Engineer: The target is a cupin domain-containing protein from Eubacteriales, possibly one domain of it. The binder is an antibody Fv, heavy chain H: and light chain L:, each numbered sequentially.
Target sequence: MEKVYRFNQSEKKLVEKILDDDVAMINHMILNQEDALPEHDSNSNVYLIVVRGAISAQLGDNPAKRYEEGSIINIPGKIKMNISNVDSDQAEFFVVKAPSPRLYK
Starting design: VH: EVQLVESGAEVKKPGSSVKVSCMASGGTETIYFDSWVRQAPGQGLEWMGGIYEVFRYENYAQKFQGRVTITADASTSTVYMELSSLRSEDTAVYYCARSDIGFGKLRHPYGLDVWGQGTTVTVSS VL: QSALTQPASLSGSPGQSITISCSGSSSDVEDFDYVSWYQQHPGKAPKLIIYDVSNRQSGVSDRLSGSKSGTTASLTISGLQAEDEADYYCSSSASSSYNVFGGGTKLTVL

Co-folded model of the target and the binder:
């Protein structure tokens, strides 16, 4: 049977974990302009889904690139990530990790 | 004002494992990095590893790689440290400590702002 | 051995100034400003007093100040008081050493 998860429909900046199980992990994030997540490596295969505004992502040794609303970015595991909102009023995005980081080698 | 409360003292035999818990209260909606730091009697502080719970991203000091596992349970706001294959030199006070990373500009942790009271683990035969 | 080197002990008289050194690699100290200082009284958990080399944590006396030059960070305590008698640790959270502590300095106030 289906399980129903809900995300916060906020107009304020936010970081929340929607689900974290043996199949996947999903985070929901809203960053104000000039906000950044701390640098870390991807710990699974990532789909980053930009639903509002734009993000800047510096991945591995590549220069930072801008990804706007409607983008889905696939990031392999073990890639250094620097994700920020440089120039949008707000950037809203979901981070899907599949397989779950619990099971990723 | 975040408070960290650790589980009680443990007495363990060599070769066994210990799992210490650290429960956070009064937390805010932000990004935390939770660390475990130990201190053997009369010795200095030794960082063991830490976790960004929101990312489920753990990092361990080289010395403890393979023996330490740090996990978190967001539903109970609790972080755990499990140390296996215990020896007498693992006798120490084990602290959990938290850095409030926040949403600010790209930064490393600001330092370990909040500390638990420490959990004494004694390994003896 | 710690990657950050501190003197094992220092002493001073009330009213004096004292400086505790913390020497490390370029990546731990010089290249980035990710050095912190902790004070630990006997039987207590450590307490963060200085972060980002020179920023005092809220509630910390302005008698305590931090700085660095080259690969050496320093904690200076002016106007020594009895309550300054404690162990002091530096740490670095630079990207190459996620969190490393110095060996600690026992400060005695005579």
Every structure and binding outcome discussed here is computed by a prediction model, not measured. The first round pairs H: valine 54 to serine, in CDR-H2, with H: lysine 105 to leucine, in CDR-H3. What do the old residues do?

Analyst: H:Val54 packs against the target's Val15, and its backbone hydrogen-bonds to Asn27. H:Lys105 forms a salt bridge with the target's Glu34. The double mutant is a far poorer predicted binder, so the starting design remains the current lead. No reliable pose emerges, so there are no new contacts to read. Losing a greasy contact and a charge pair may both hurt, but this round can't separate them.

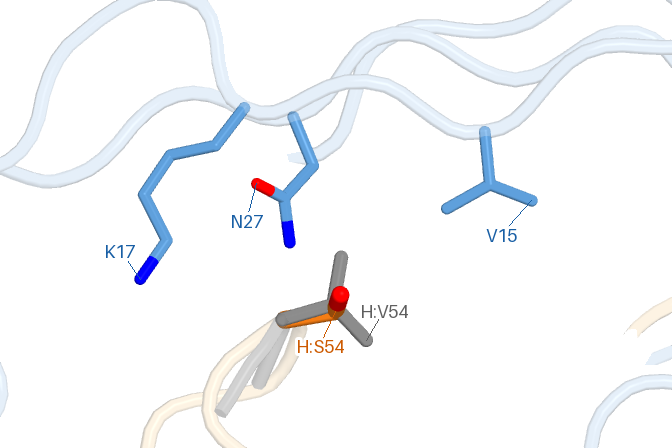
H: valine 54 to serine, laid onto the earlier design's pose, with target residues Val15, Lys17 and Asn27; old side chain gray, new one orange, target blue. Each close-up shows one of several predicted models, with close polar atoms joined by dashes; the text follows the consensus of the predictions, so the two can differ.

Engineer: Next come H: tyrosine 52 to lysine, in CDR-H2, and H: phenylalanine 103 to leucine, in CDR-H3.

Analyst: H:Tyr52 lies on the target's Pro38. H:Phe103 packs against Lys13, Leu14, Val15, Leu31 and Asp35, and shares a backbone-to-backbone hydrogen bond with Ala36. This pair is also a far poorer predicted binder, again without a trustworthy pose, and the current lead stands. A charged lysine is probably a bad match for the proline, though the blame can't yet be assigned.

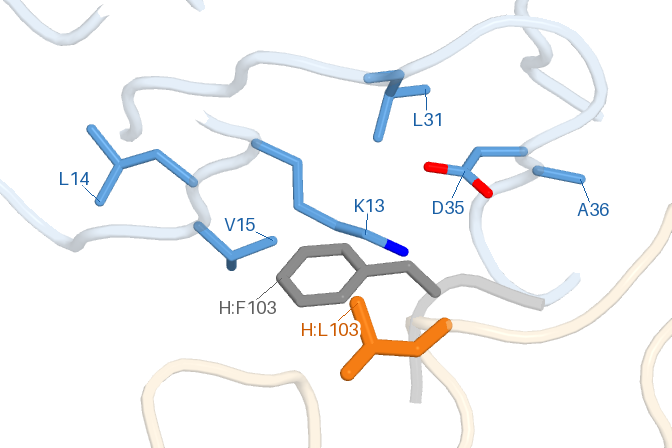
H: phenylalanine 103 to leucine, with target residues Lys13, Leu14, Val15, Leu31, Asp35 and Ala36.

Engineer: Then four mutations at once: H: isoleucine 31 to proline in CDR-H1, H: phenylalanine 55 to asparagine and H: tyrosine 57 to aspartate in CDR-H2, and H: arginine 107 to threonine in CDR-H3.

Analyst: H:Ile31 covers the target's Val15 and Pro38. H:Phe55 packs on Met29, Pro38 and His40, with backbone hydrogen bonds to Asn43 and Lys97. H:Tyr57 rests on His40 and Asp41, while H:Arg107 only grazes Pro38. The combination is a far poorer predicted binder with no dependable pose, and the lead is unchanged. Much nonpolar and aromatic surface goes at once, which may explain the drop, but no single mutation can be blamed.

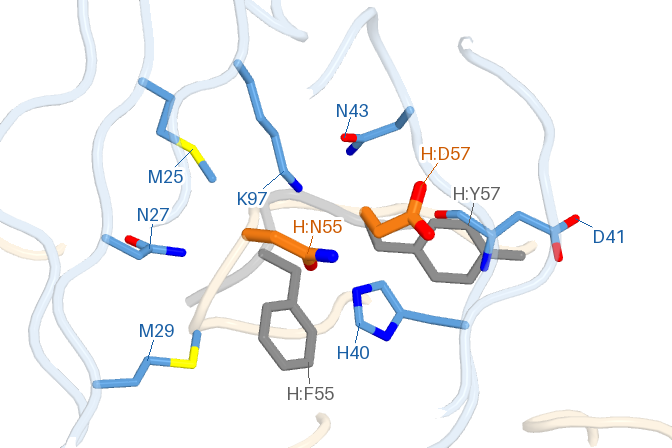
H: phenylalanine 55 to asparagine and H: tyrosine 57 to aspartate, laid onto the earlier design's pose, with target residues Met25, Asn27, Met29, His40, Asp41, Asn43 and Lys97.

Engineer: Now H: phenylalanine 103 to leucine by itself. The old ring has the contacts you listed two rounds ago.

Analyst: On its own it is about an equal predicted binder, and the current lead is kept. Leucine still packs on the target's Lys13, Val15 and Leu31, but the contacts with Leu14 and Asp35 and the backbone bond to Ala36 disappear. H:Ile101 also loses Pro38, while H:Phe55 gains Leu37. Leucine is probably greasy enough to serve here, which makes H: tyrosine 52 to lysine the likelier problem in the earlier pair.

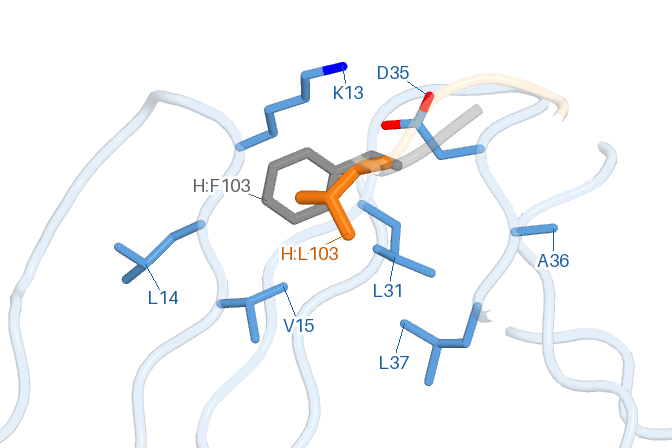
H: phenylalanine 103 to leucine alone, with target residues Lys13, Leu14, Val15, Leu31, Asp35, Ala36 and Leu37.

Engineer: Over to the light chain: L: serine 95 to arginine, in CDR-L3. Does the serine touch anything?

Analyst: It has no steady contact with the target. The mutant is a better predicted binder and becomes the current lead. Yet the arginine has no steady contact either, so the contacts don't explain the gain.

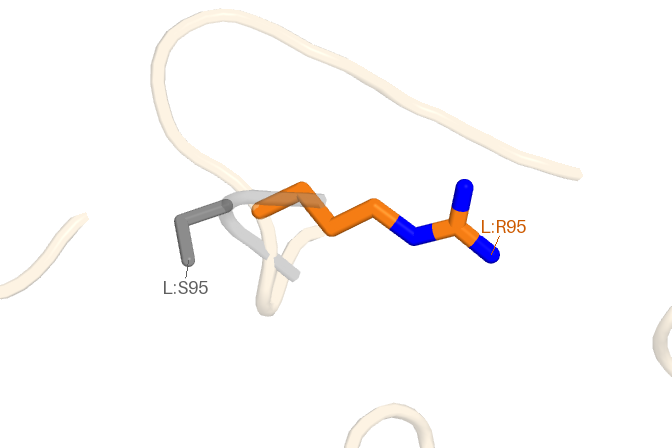
L: serine 95 to arginine, with no target residue close enough to be drawn.

Engineer: On that lead, H: valine 54 to isoleucine adds one carbon in CDR-H2.

Analyst: In this lead, the valine keeps only its backbone hydrogen bond to the target's Asn27. Isoleucine is a better predicted binder, and it takes over as the current lead. It holds that bond and packs on Val15, Lys17 and Asn27, while H:Phe103 gives up its backbone bond to Ala36. The larger nonpolar side chain probably fills the contact better.

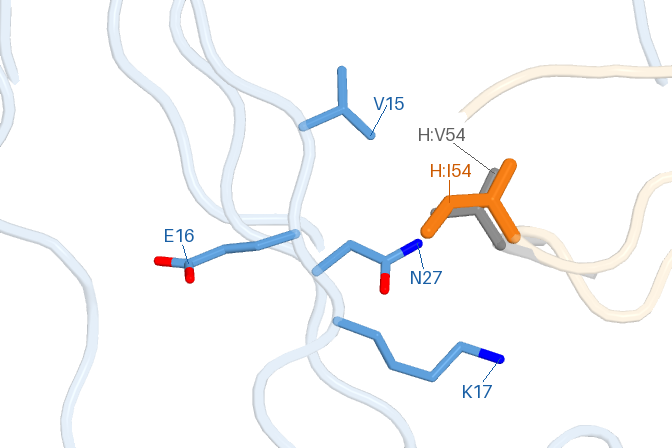
H: valine 54 to isoleucine, with target residues Val15, Glu16, Lys17 and Asn27.

Engineer: The next round joins H: arginine 56 to aspartate, in CDR-H2, with L: serine 96 to tyrosine, in CDR-L3.

Analyst: H:Arg56 forms a salt bridge with the target's Asp20, packs on Asp20, Met25, Pro101 and Arg102, and makes a backbone hydrogen bond to Asn43, despite sitting near the like charges of Lys17 and Arg102. The side chain of L:Ser96 hydrogen-bonds to the backbone of Glu39, which it also packs on. The pair is a poorer predicted binder, so the lead holds. The new tyrosine reaches Glu39, His40 and Asp41, with a hydrogen bond to Asp41, but the new aspartate faces Asp20 with the same charge. That repulsion may outweigh the tyrosine's contacts.

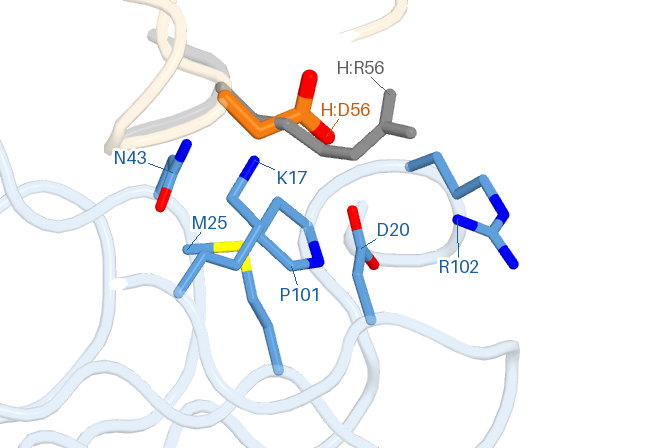
H: arginine 56 to aspartate, with target residues Lys17, Asp20, Met25, Asn43, Pro101 and Arg102.

Engineer: What about H: lysine 105 to isoleucine alone?

Analyst: In this lead the lysine makes only light contact with the target's Glu34 and Asp35. Isoleucine is a poorer predicted binder, and the current lead survives. The new side chain has no steady contact; losing a positive charge beside two acidic residues is a plausible cause.

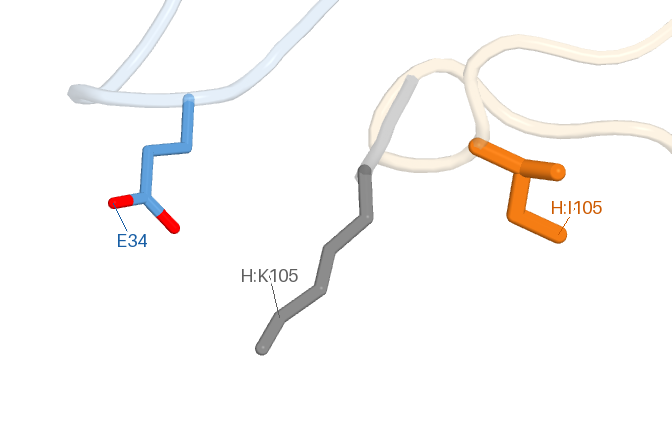
H: lysine 105 to isoleucine, with target residue Glu34.

Engineer: H: phenylalanine 103 to leucine returns, now on the updated lead.

Analyst: Here the phenylalanine packs on the target's Lys13, Leu14, Val15, Leu31 and Asp35, with a backbone hydrogen bond to Lys13. The change again gives roughly the same predicted binding, so the lead stays. Leucine keeps Lys13, Val15 and Leu31 but not the backbone bond. Either nonpolar side chain seems to satisfy this patch.

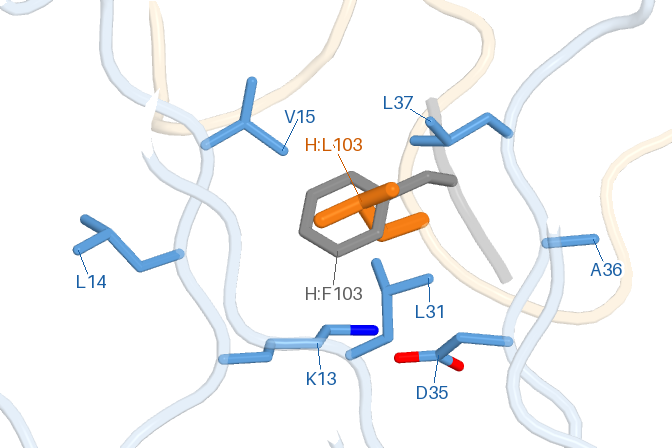
H: phenylalanine 103 to leucine on the updated lead, with target residues Lys13, Leu14, Val15, Leu31, Asp35, Ala36 and Leu37.

Engineer: Another foursome: H: arginine 56 to lysine, H: tyrosine 57 to arginine, H: glycine 104 to phenylalanine and L: serine 96 to leucine.

Analyst: H:Arg56 and L:Ser96 have the contacts described for their earlier round. H:Tyr57 packs on the target's His40 and Asp41, and H:Gly104 shares a backbone-to-backbone hydrogen bond with Ala36. Together the mutations make a far poorer predicted binder with no reliable pose, and the lead is retained. A bulky ring replacing glycine could be disruptive, but nothing here isolates it.

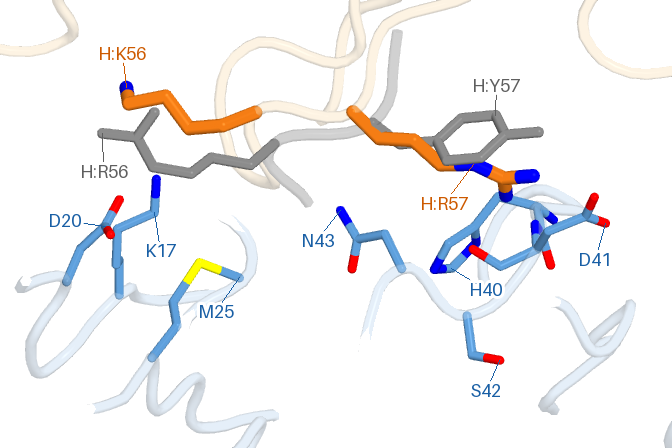
H: arginine 56 to lysine and H: tyrosine 57 to arginine, laid onto the earlier design's pose, with target residues Lys17, Asp20, Met25, His40, Asp41, Ser42 and Asn43.

Engineer: Now H: phenylalanine 103 to leucine, H: leucine 106 to lysine, H: arginine 107 to proline and L: serine 96 to proline.

Analyst: H:Phe103 and L:Ser96 start with the same contacts as before. H:Leu106 just brushes the target's Ala36, and H:Arg107 has no steady contact. This set is a better predicted binder and becomes the current lead. H:Pro107 now packs on Ala36, Leu37 and Pro38; H:Leu103 holds Lys13, Val15 and Leu31, plus the backbone bond to Lys13. H:Lys106 touches nothing steadily, L:Pro96 only skims Glu39, and H:Arg56 loses its packing on Asp20 and Met25. The new nonpolar contacts of H:Pro107 are a plausible source of the gain, though unproven.

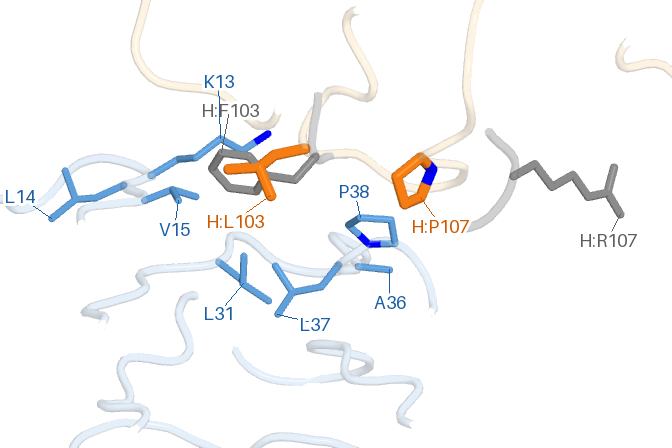
H: phenylalanine 103 to leucine and H: arginine 107 to proline, with target residues Lys13, Leu14, Val15, Leu31, Ala36, Leu37 and Pro38.

Engineer: From there, H: tyrosine 52 to phenylalanine comes with H: leucine 103 back to phenylalanine.

Analyst: H:Tyr52 packs on the target's Pro38, and H:Leu103 has the contacts just given. The pair is a better predicted binder and the new current lead. H:Phe52 covers Pro38 and His40, and H:Phe103 regains Leu14. On the light chain, L:Arg95 now forms salt bridges with Glu39 and Asp41, and L:Pro96 packs on Pro38. Added aromatic contact and paired charges both fit the gain, but the two mutations aren't separated.

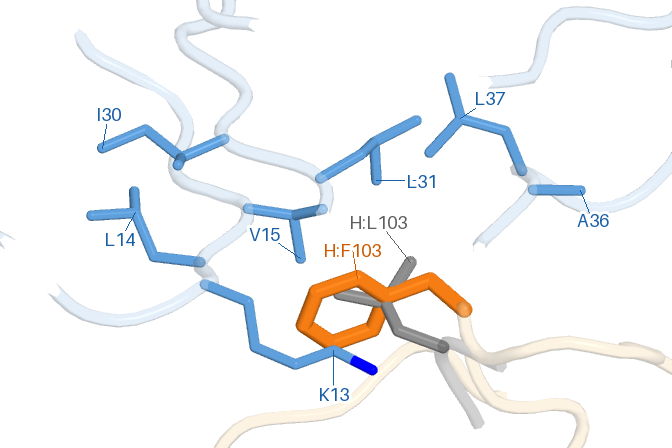
H: leucine 103 to phenylalanine, with target residues Lys13, Leu14, Val15, Ile30, Leu31, Ala36 and Leu37.

Engineer: H: glycine 104 to asparagine goes in alone. The glycine still has its backbone bond to Ala36?

Analyst: Yes, backbone to backbone. Asparagine is a poorer predicted binder, and the current lead stays put. The bond to the target's Ala36 survives, but L:Arg95 loses its salt bridges to Glu39 and Asp41, and L:Pro96 loses Pro38. Those distant losses may account for the decline; how a side chain at 104 causes them isn't clear.

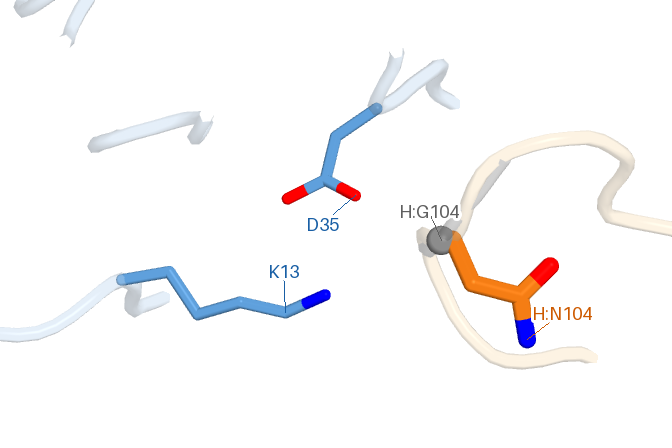
H: glycine 104 to asparagine, with target residues Lys13 and Asp35.

Engineer: Next, H: isoleucine 31 to leucine, H: isoleucine 54 to leucine, H: tyrosine 57 to aspartate and H: glycine 104 to glutamate.

Analyst: H:Ile31 packs on the target's Val15 and Pro38. H:Ile54 packs on Glu16 and Lys17 and keeps its backbone bond to Asn27. H:Tyr57 lies on His40 and Asp41, and H:Gly104 bonds to Ala36. The set is a poorer predicted binder, leaving the lead in place. H:Leu54 actually touches more, adding Val15, Asn27 and Met29, but H:Leu31 loses Val15, H:Asp57 has only faint contacts, and L:Arg95 loses Asp41. H:Glu104 lies near the acidic Glu34 and Asp35, so like charges may contribute.

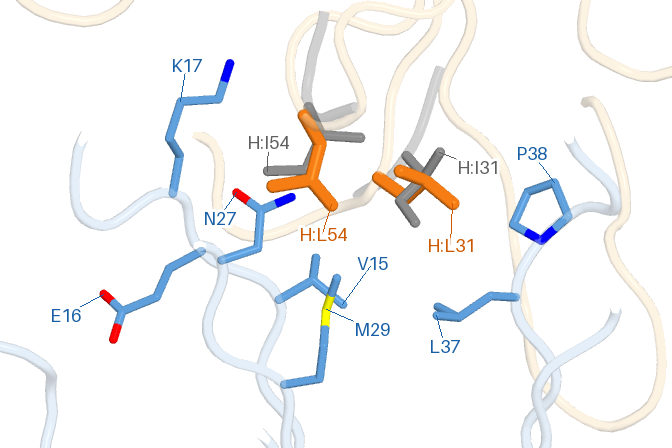
H: isoleucine 54 to leucine and H: isoleucine 31 to leucine, with target residues Val15, Glu16, Lys17, Asn27, Met29, Leu37 and Pro38.

Engineer: A single mutation now: H: phenylalanine 52 to asparagine.

Analyst: The phenylalanine packs on the target's Pro38 and His40. Asparagine is a far poorer predicted binder, and the lead is kept. It makes no steady contact, and H:Ile54 also loses its packing on Glu16 and Lys17. A small polar side chain probably can't replace the aromatic surface.

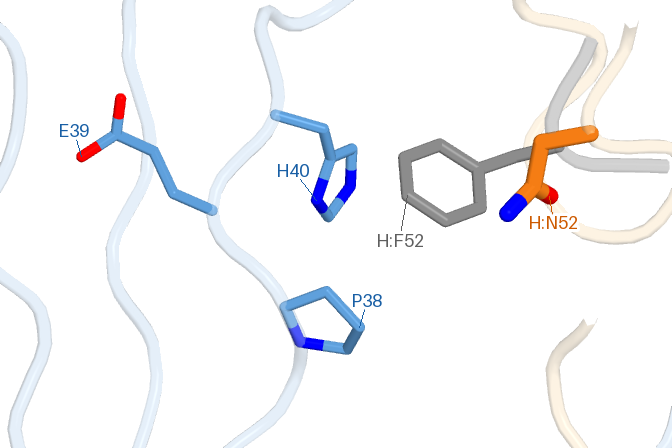
H: phenylalanine 52 to asparagine, with target residues Pro38, Glu39 and His40.

Engineer: H: glycine 104 to asparagine comes back, this time with L: asparagine 99 to phenylalanine in CDR-L3.

Analyst: H:Gly104 has its backbone bond to the target's Ala36, and L:Asn99 has no steady contact. The pair is a poorer predicted binder, so the current lead remains. The Ala36 bond persists and L:Phe99 touches nothing steadily, but L:Arg95 again loses both salt bridges and H:Phe103 loses its backbone bond to Lys13. The lost charge pairs may matter here too.

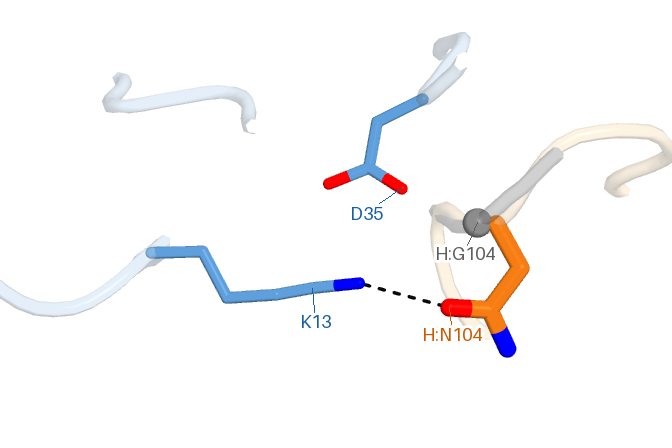
H: glycine 104 to asparagine, from the round that also changes L:Asn99, with target residues Lys13 and Asp35.

Engineer: And H: isoleucine 54 to serine, H: tyrosine 57 to arginine, H: phenylalanine 103 to methionine and H: lysine 105 to phenylalanine?

Analyst: H:Ile54, H:Tyr57 and H:Phe103 have the contacts already described in this lead, and H:Lys105 packs on and forms a salt bridge with the target's Glu34. The combination is a far poorer predicted binder without a dependable pose, and the lead is unchanged. Losing the nonpolar side chain at 54 and the charge at 105 may both contribute, but the round can't rank them.

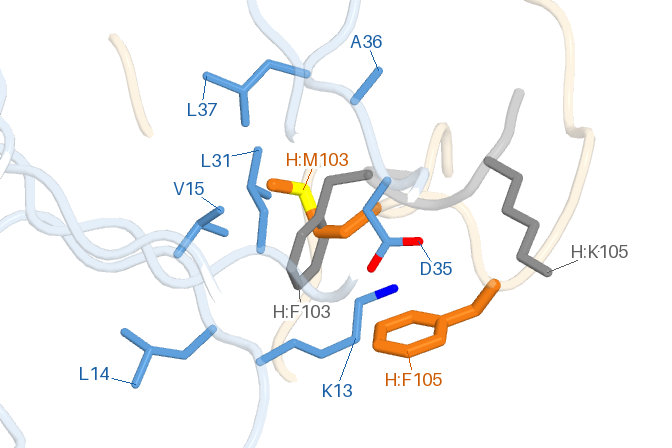
H: phenylalanine 103 to methionine and H: lysine 105 to phenylalanine, laid onto the earlier design's pose, with target residues Lys13, Leu14, Val15, Leu31, Asp35, Ala36 and Leu37.

Engineer: Which design is the overall best, and how does it compare with the start?

Analyst: It is the lead set by H: tyrosine 52 to phenylalanine with H:Phe103 restored, and it is a far better predicted binder than the starting design. It also carries H:Ile54, H:Lys106, H:Pro107, L:Arg95 and L:Pro96.
Best design: VH: EVQLVESGAEVKKPGSSVKVSCMASGGTETIYFDSWVRQAPGQGLEWMGGIFEIFRYENYAQKFQGRVTITADASTSTVYMELSSLRSEDTAVYYCARSDIGFGKKPHPYGLDVWGQGTTVTVSS VL: QSALTQPASLSGSPGQSITISCSGSSSDVEDFDYVSWYQQHPGKAPKLIIYDVSNRQSGVSDRLSGSKSGTTASLTISGLQAEDEADYYCSSSARPSYNVFGGGTKLTVL

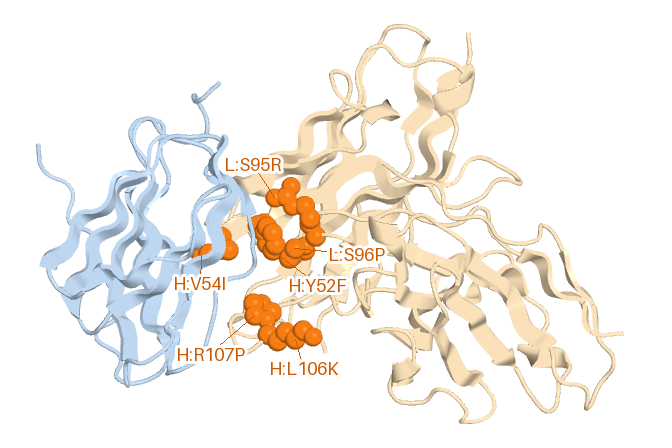
The whole final complex, target pale blue and binder pale orange, with the side chains that differ from the start as orange spheres.

Engineer: So what does this target want from a binder?

Analyst: The predictions favor a mostly nonpolar heavy-chain surface with a few well-placed charges. At H:52, keep an aromatic ring over the target's Pro38 and His40; asparagine alone is strongly disfavored. At H:54, isoleucine beats valine when tested alone, while serine appears only in failing combinations. H:103 accepts phenylalanine or leucine against Lys13, Val15 and Leu31.

For charge, keep lysine at H:105 near Glu34, since isoleucine alone does worse. H:Arg56 pairs with Asp20 and H:Glu53 with Lys17; the first is challenged only in combinations, the second never. Arginine at L:95 helps by itself, although its salt bridges to Glu39 and Asp41 appear only later.

Leave H:104 as glycine: asparagine alone does worse even with the backbone bond intact. H:Ile31, H:Phe55 and H:Tyr57 also supply nonpolar or aromatic contact, and every set that replaces any of them does worse, though none is tested alone. Proline at H:107 looks promising for Ala36, Leu37 and Pro38, but it arrives with other mutations. Above all, avoid putting small polar side chains where the binder covers Pro38, or negative charge near Asp20, Glu34 and Asp35; the evidence for the charge rule comes only from combined mutations.